# Nanobody substitutions at a helical patch on a zinc ribbon protein

The surface covered by this nanobody was a short helical stretch where valine, tryptophan, phenylalanine and tyrosine lay among lysines, bordered by loops. It belonged to a putative zinc ribbon domain-containing protein from a Flavobacteriales bacterium.

Target sequence: MGLEKFCQSCMLPKDHEMFEKGTEQDGTENGSYCKLCYVEGEFTQQETIKSAKDMQSFVKGVLKKQGVGKVKRWFYTIGIPRLERWNKN

Starting nanobody (VHH): EVQLVESGGGLVQPGRSLTLSCAASGFTFSDALMGWYRQAPGKQRELVAAIDGLRSATADSVKGRFTISRDNAKNSIYLQMNSLRPEDTALYYCAAELDEYGDDVEYWGQGTQVTVSS

The predicted pose of the binder on its target:
Amino acid sequence: MGLEKFCQSCMLPKDHEMFEKGTEQDGTENGSYCKLCYVEGEFTQQETIKSAKDMQSFVKGVLKKQGVGKVKRWFYTIGIPRLERWNKN
Amino acid sequence: EVQLVESGGGLVQPGRSLTLSCAASGFTFSDALMGWYRQAPGKQRELVAAIDGLRSATADSVKGRFTISRDNAKNSIYLQMNSLRPEDTALYYCAAELDEYGDDVEYWGQGTQVTVSS
């Protein structure tokens, strides 16, 4: 499925102009995650985003505010449960 | 004008296969977001597969059984449906989602009926 081309938390494409690598606690970069999801060795927003479904809802909400249609919102988020962050079992 | 014409539906026995086709015109096809919806009697229309110029996806309910594909030379998308079950019985719609003046607008055709029955 070629999922390695995306942030392994939120599915932001790694070739997107807004993509910046996440960071580990020692400041080194982690190319598996974007900076919006992973900062200083920890995932962001852990209080509200605890599952793949939470992330799907969050990303769909962001896309909706940007004017993205229902098909695109489904398409860009349907794969989130298969990403490394969420696909642990 | 945007036109989407589905074909390939029919009556088939459980376990068999069908291929649906959708011929598109009236918009720039090559990287457009296209997909297949289905609507079973008494149920809401659901998106089962989508494809753009880079990738495709399928709903979990049909994963491993349905495959969407695209042929830019023929301005067409296809839905390969394998291992069909009675619950796949539905009216299947080809859809396109196009950006119009900053908003995404959905278009779809009249649909093609798939009936899976003994």

In the starting design, the binder's CDR2 loop lay against target W74 and F75, while CDR3 met the stretch from target V68 to K72. CDR1 and nearby framework residues gathered around target V71. Numbering runs sequentially along each chain and follows no antibody scheme.

Nothing here was measured: the complexes were modeled, and every binding outcome is a prediction drawn from them. Each mutant was compared with the parent sequence, meaning the best design up to that point, and a substitution was carried forward only where stated.

## T58->Y

Binder T58, in CDR2, only grazed target W74 and I78. Tyrosine in its place was expected to leave affinity about the same. The ring merely brushed W74, apparently finding little use for its bulk, and binder L33 and Y37 lost contact with target V71.

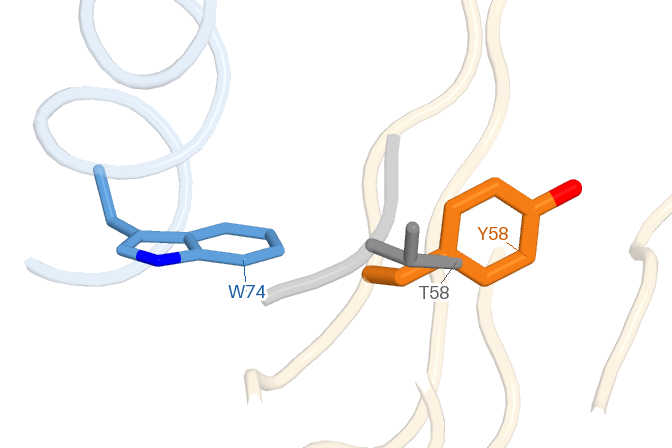
T58->Y beside target W74, with the old side chain in gray, the new one in orange and the target in blue. Dashes in these pictures mark polar contacts in a single prediction; the description keeps to bonds found in a majority of the models.

## A50->E

The methyl group of binder A50, in CDR2, rested against target W74 and F75. The glutamate mutant was expected to be a weaker binder. It could not be placed reliably on the target, but burying a larger, charged group against aromatic rings would plausibly be costly.

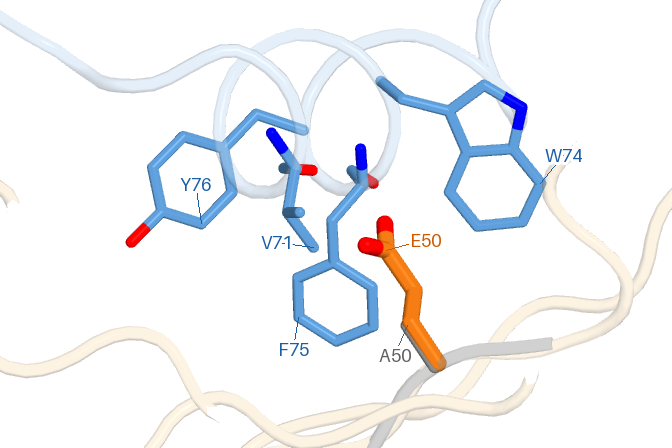
A50->E laid onto the parent's pose, with target V71, W74, F75 and Y76.

## I51->P

Next along CDR2, I51 had only marginal contact with target F75. Substituting proline was expected to reduce affinity, and no dependable binding geometry emerged. Proline restricts the backbone and removes an amide hydrogen, so it may have distorted the segment supporting the neighboring contacts.

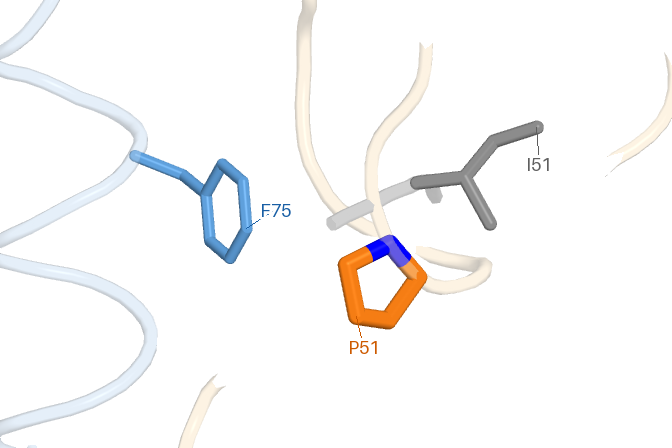
I51->P near target F75.

## A57->V

Binder A57, also in CDR2, sat against target W74 and F75. With valine there, a weaker binder was expected. The mutant's position was uncertain, though a branched side chain may simply have been too large for the space beside the rings.

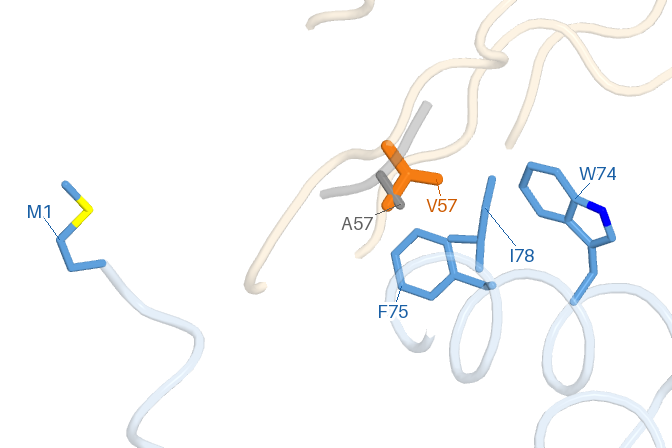
A57->V with target M1, W74, F75 and I78.

## A50->R

Arginine replaced binder A50 at its contact with target W74 and F75. This substitution was expected to reduce affinity, and it left the complex poorly defined. Since both charges fared badly here, the likely problem was fitting a long, polar side chain into a tight, nonpolar spot.

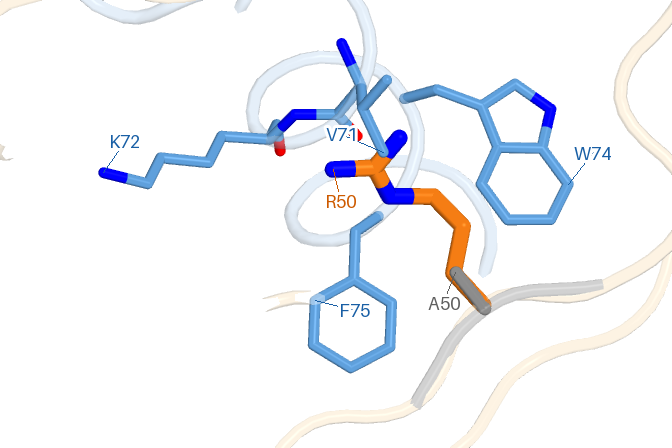
A50->R laid onto the parent's pose, with target V71, K72, W74 and F75.

## R55->Q

The long side chain of binder R55, in CDR2, lay along target F6, F75 and Y76. Glutamine was expected to make the nanobody a weaker binder. Its contacts could not be assigned with confidence. Arginine's flat guanidinium group often stacks on aromatic rings, and losing it may have undermined this particular way of docking.

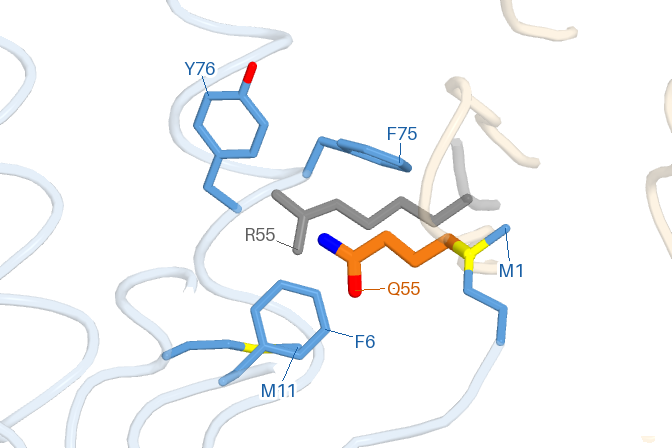
R55->Q among target M1, F6, M11, F75 and Y76.

## S56->M

Binder S56, in CDR2, skimmed target F75. No appreciable change in affinity was expected from methionine. The longer side chain still only skimmed F75, suggesting that this position offered little access to the target. Elsewhere, binder E106 lost contact with target V71.

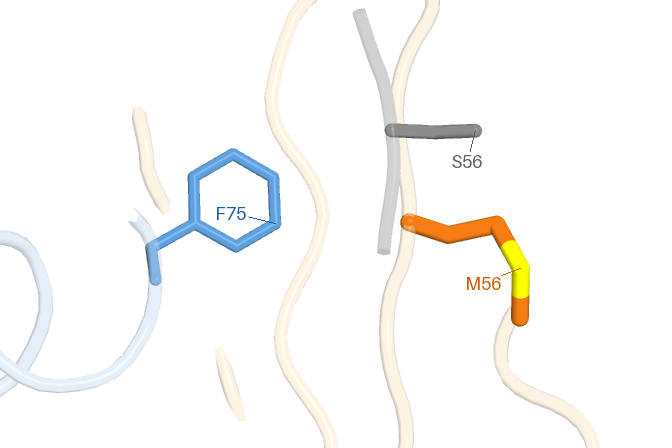
S56->M beside target F75.

## D52->P

In the same loop, D52 leaned against target F75. The proline mutant was expected to bind about as well as the parent sequence. Proline kept that contact, while binder L33 and A50 came away from F75 and binder E106 from target V71. Its compact ring may have suited the phenylalanine well enough to offset those losses.

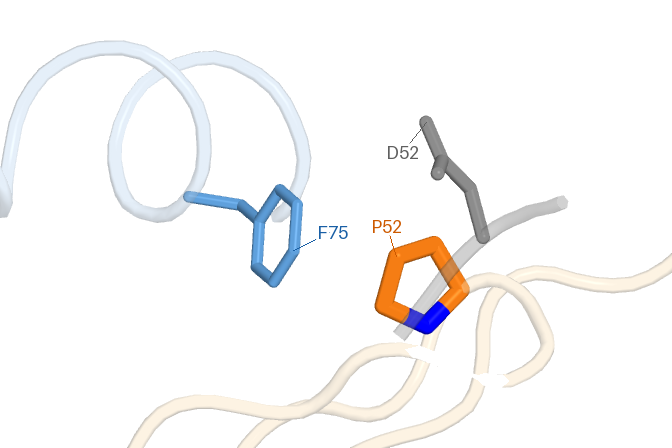
D52->P next to target F75.

## I51->V

Binder I51, at the fringe of target F75, was shortened to valine. Predicted affinity held steady, although V51 made no consistent target contact. Together with the proline result, this suggested that the position mattered more for the nanobody's own structure than for touching the target.

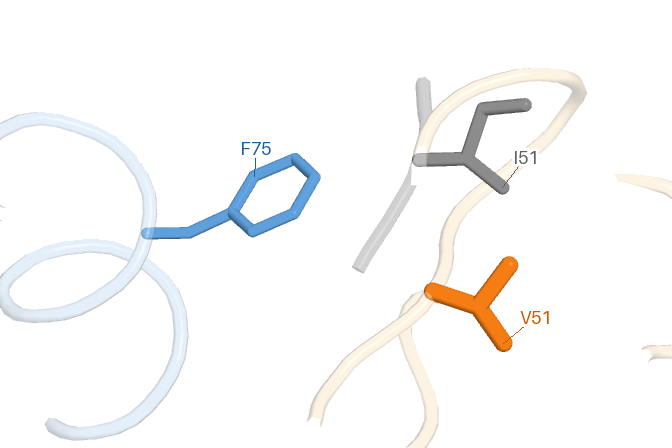
I51->V with target F75.

## R55->E

Glutamate reversed the charge of binder R55, which lay against target F6, F75 and Y76. The mutant was expected to be a comparable binder. It docked differently, however, with E55 against target G69 and V71 and hydrogen bonded to the backbone of K70 and V71. The new arrangement probably compensated for the old, so the tie was no evidence that glutamate suited the aromatic site.

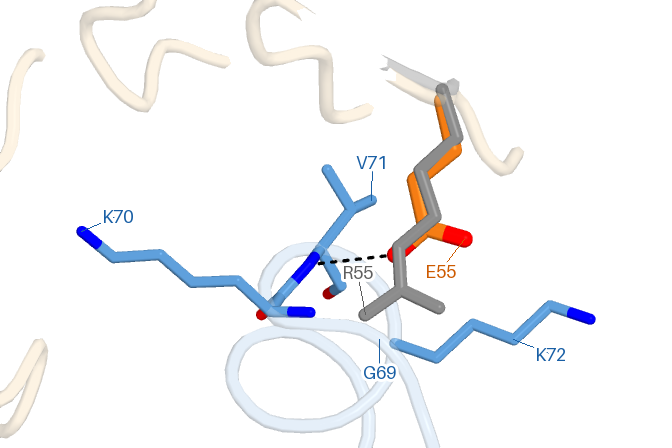
R55->E with target G69, K70, V71 and K72, the parent laid onto the mutant's pose.

## A57->S

Serine added a hydroxyl to binder A57 where it met target W74 and F75. The addition was expected to reduce affinity, and the model settled on no trustworthy arrangement. Alongside valine, this result suggested a site with little tolerance for either bulk or polarity.

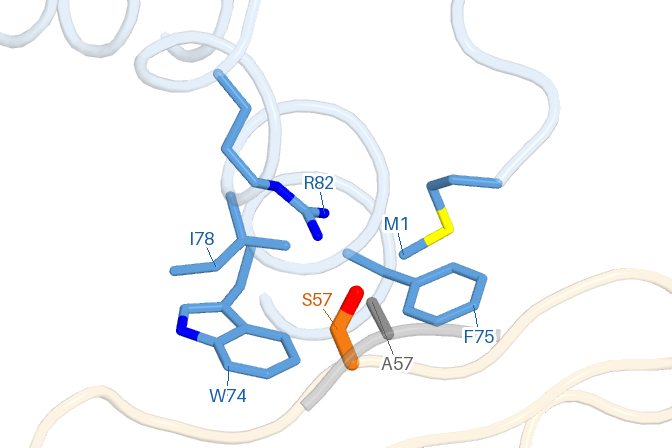
A57->S with target M1, W74, F75, I78 and R82.

## L33->N

In CDR1, binder L33 touched target V71, K72 and F75. Asparagine was expected to make little difference to affinity. N33 kept only V71, which binder Y37 and E106 no longer reached. Binder D104 and E106 gained hydrogen bonds to the backbone of target G67 and K70, respectively, perhaps balancing the lost packing.

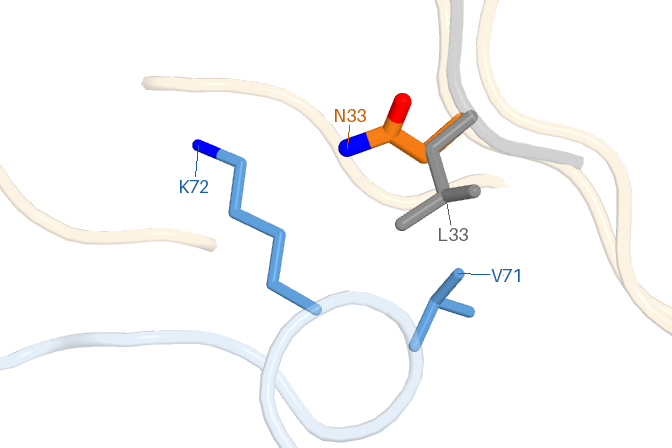
L33->N with target V71 and K72, the parent laid onto the mutant's pose.

## L33->E

The same leucine, in contact with target V71, K72 and F75, became glutamate. Expected affinity was essentially unchanged. E33 rested against K72 alone, without a salt bridge, while binder D104 gained a backbone hydrogen bond with target G67 and binder E106 left V71. Leucine's hydrophobic contacts appeared to be replaceable.

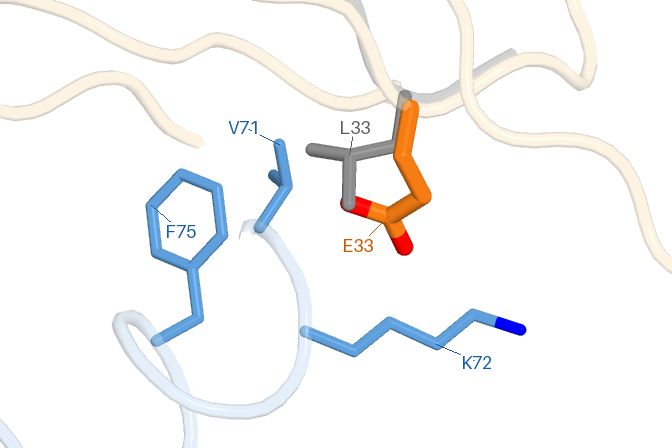
L33->E with target V71, K72 and F75, the parent laid onto the mutant's pose.

## T58->S

Serine removed a methyl group from binder T58, which lightly touched target W74 and I78. The substitution was expected to enhance affinity, and this mutant became the parent sequence.

S58 itself still only grazed W74, but the nanobody shifted. Binder L54 now met target F6 and P13, and binder R55 hydrogen bonded to the backbone of target Y76. In exchange, binder L33 and Y37 left target V71, and binder E97 left target G69. The tyrosine mutant had shown the same losses without these gains, so the benefit probably came from reseating CDR2.

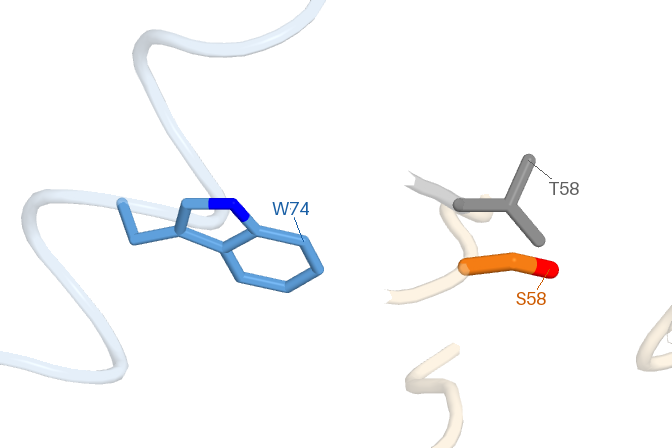
T58->S beside target W74.

## E97->F

In the shifted parent sequence, CDR3 residue E97 lay against target K72 and formed a salt bridge with it. The phenylalanine mutant was expected to be a stronger binder, and F97 was carried forward with S58.

The salt bridge was gone, and the new ring settled against target V71. That valine had lost partners in the preceding shift, so covering it with a hydrophobic group may have been worth more than a charge pair competing with water.

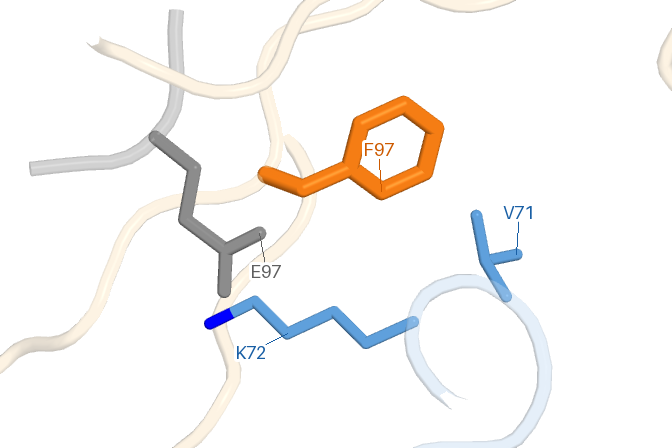
E97->F with target V71 and K72.

## G53->R

Binder G53, in CDR2, had no lasting contact with the target. Introducing arginine was expected to enhance affinity, and it joined S58 and F97 in the parent sequence.

R53 formed a salt bridge with D15, in a target loop. The likely advantage was reach: a long, positive side chain added an interaction where glycine had none to give up.

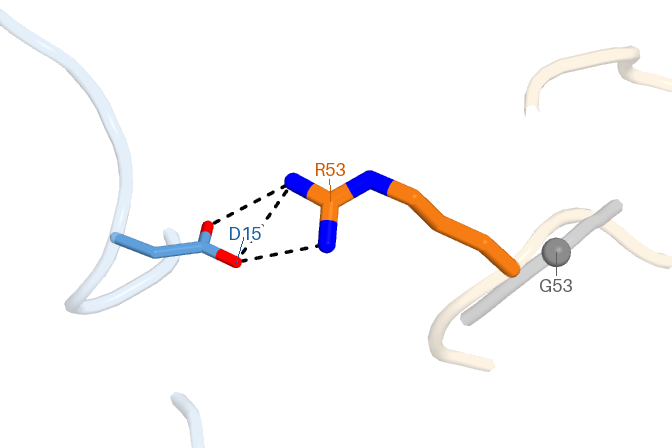
G53->R and target D15.

## D52->I

Binder D52, still resting against target F75, was changed to isoleucine. A far weaker binder was expected, and the mutant had no reliable placement on the target. Proline had been tolerated in the starting design, so loss of charge alone seemed an incomplete explanation. Isoleucine's branched shape may have crowded the reseated loop.

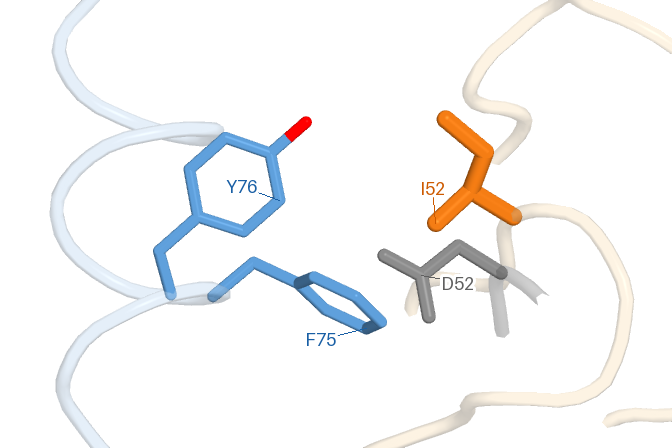
D52->I near target F75 and Y76.

## A57->S, revisited

Serine was tried at binder position 57 in the updated parent sequence, where alanine still touched target W74 and F75. It was again expected to reduce affinity. This time the contacts could be read: S57 kept F75 but lost W74, consistent with a hydroxyl being a poor match for this nonpolar surface.

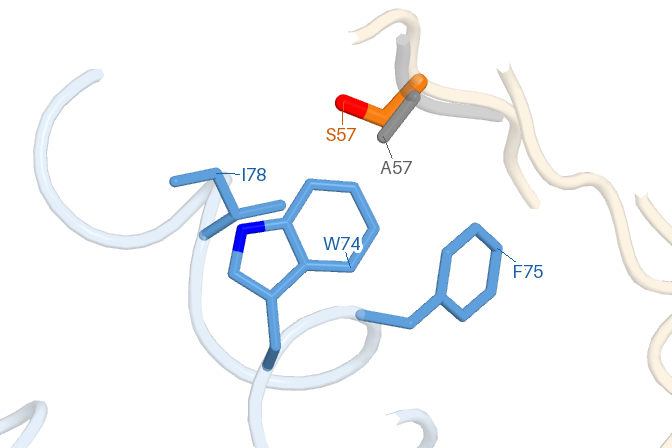
A57->S with target W74, F75 and I78.

## The best design: T58->S/E97->F/G53->R

The highest-ranked variant combined these substitutions and was expected to be a far stronger binder than the starting design, although confidence in its modeled interface was only moderate.

Final sequence: EVQLVESGGGLVQPGRSLTLSCAASGFTFSDALMGWYRQAPGKQRELVAAIDRLRSASADSVKGRFTISRDNAKNSIYLQMNSLRPEDTALYYCAAFLDEYGDDVEYWGQGTQVTVSS

Its CDR2 covered the target's aromatic residues and reached out to P13 and D15. CDR3 now engaged through F97 and residues 99 to 103, in place of the starting contacts from D104 and E106.

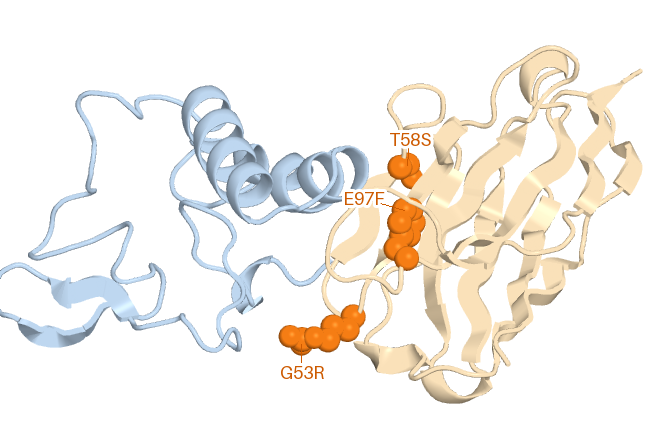
The whole final complex, with the target in pale blue, the binder in pale orange and the side chains from T58->S/E97->F/G53->R as orange spheres.

## What this target wants from a binder

The predictions favored an interface centered on target W74 and F75, met by small, nonpolar side chains at binder positions 50 and 57 and flanked by binder L33, L47 and D52. Longer side chains suited the adjoining surface: binder L54 against target F6 and P13, binder R55 along target F6, F75 and Y76, and binder R53 paired with target D15. Serine was preferred at binder position 58, probably for how it let CDR2 sit.

In CDR3, the models favored a hydrophobic ring at position 97 over target V71 and K72. Polar contacts completed that side, with the binder's backbone hydrogen bonding to target G67 and K72, and binder D103 to the backbone of target K70 and V71.

The predictions argued against long, charged residues at binder position 50, added bulk or polarity at 57, proline at 51, glutamine at 55 and especially isoleucine at 52. Positions 33 and 56 were more forgiving in the starting design, though nothing tried there was expected to enhance affinity.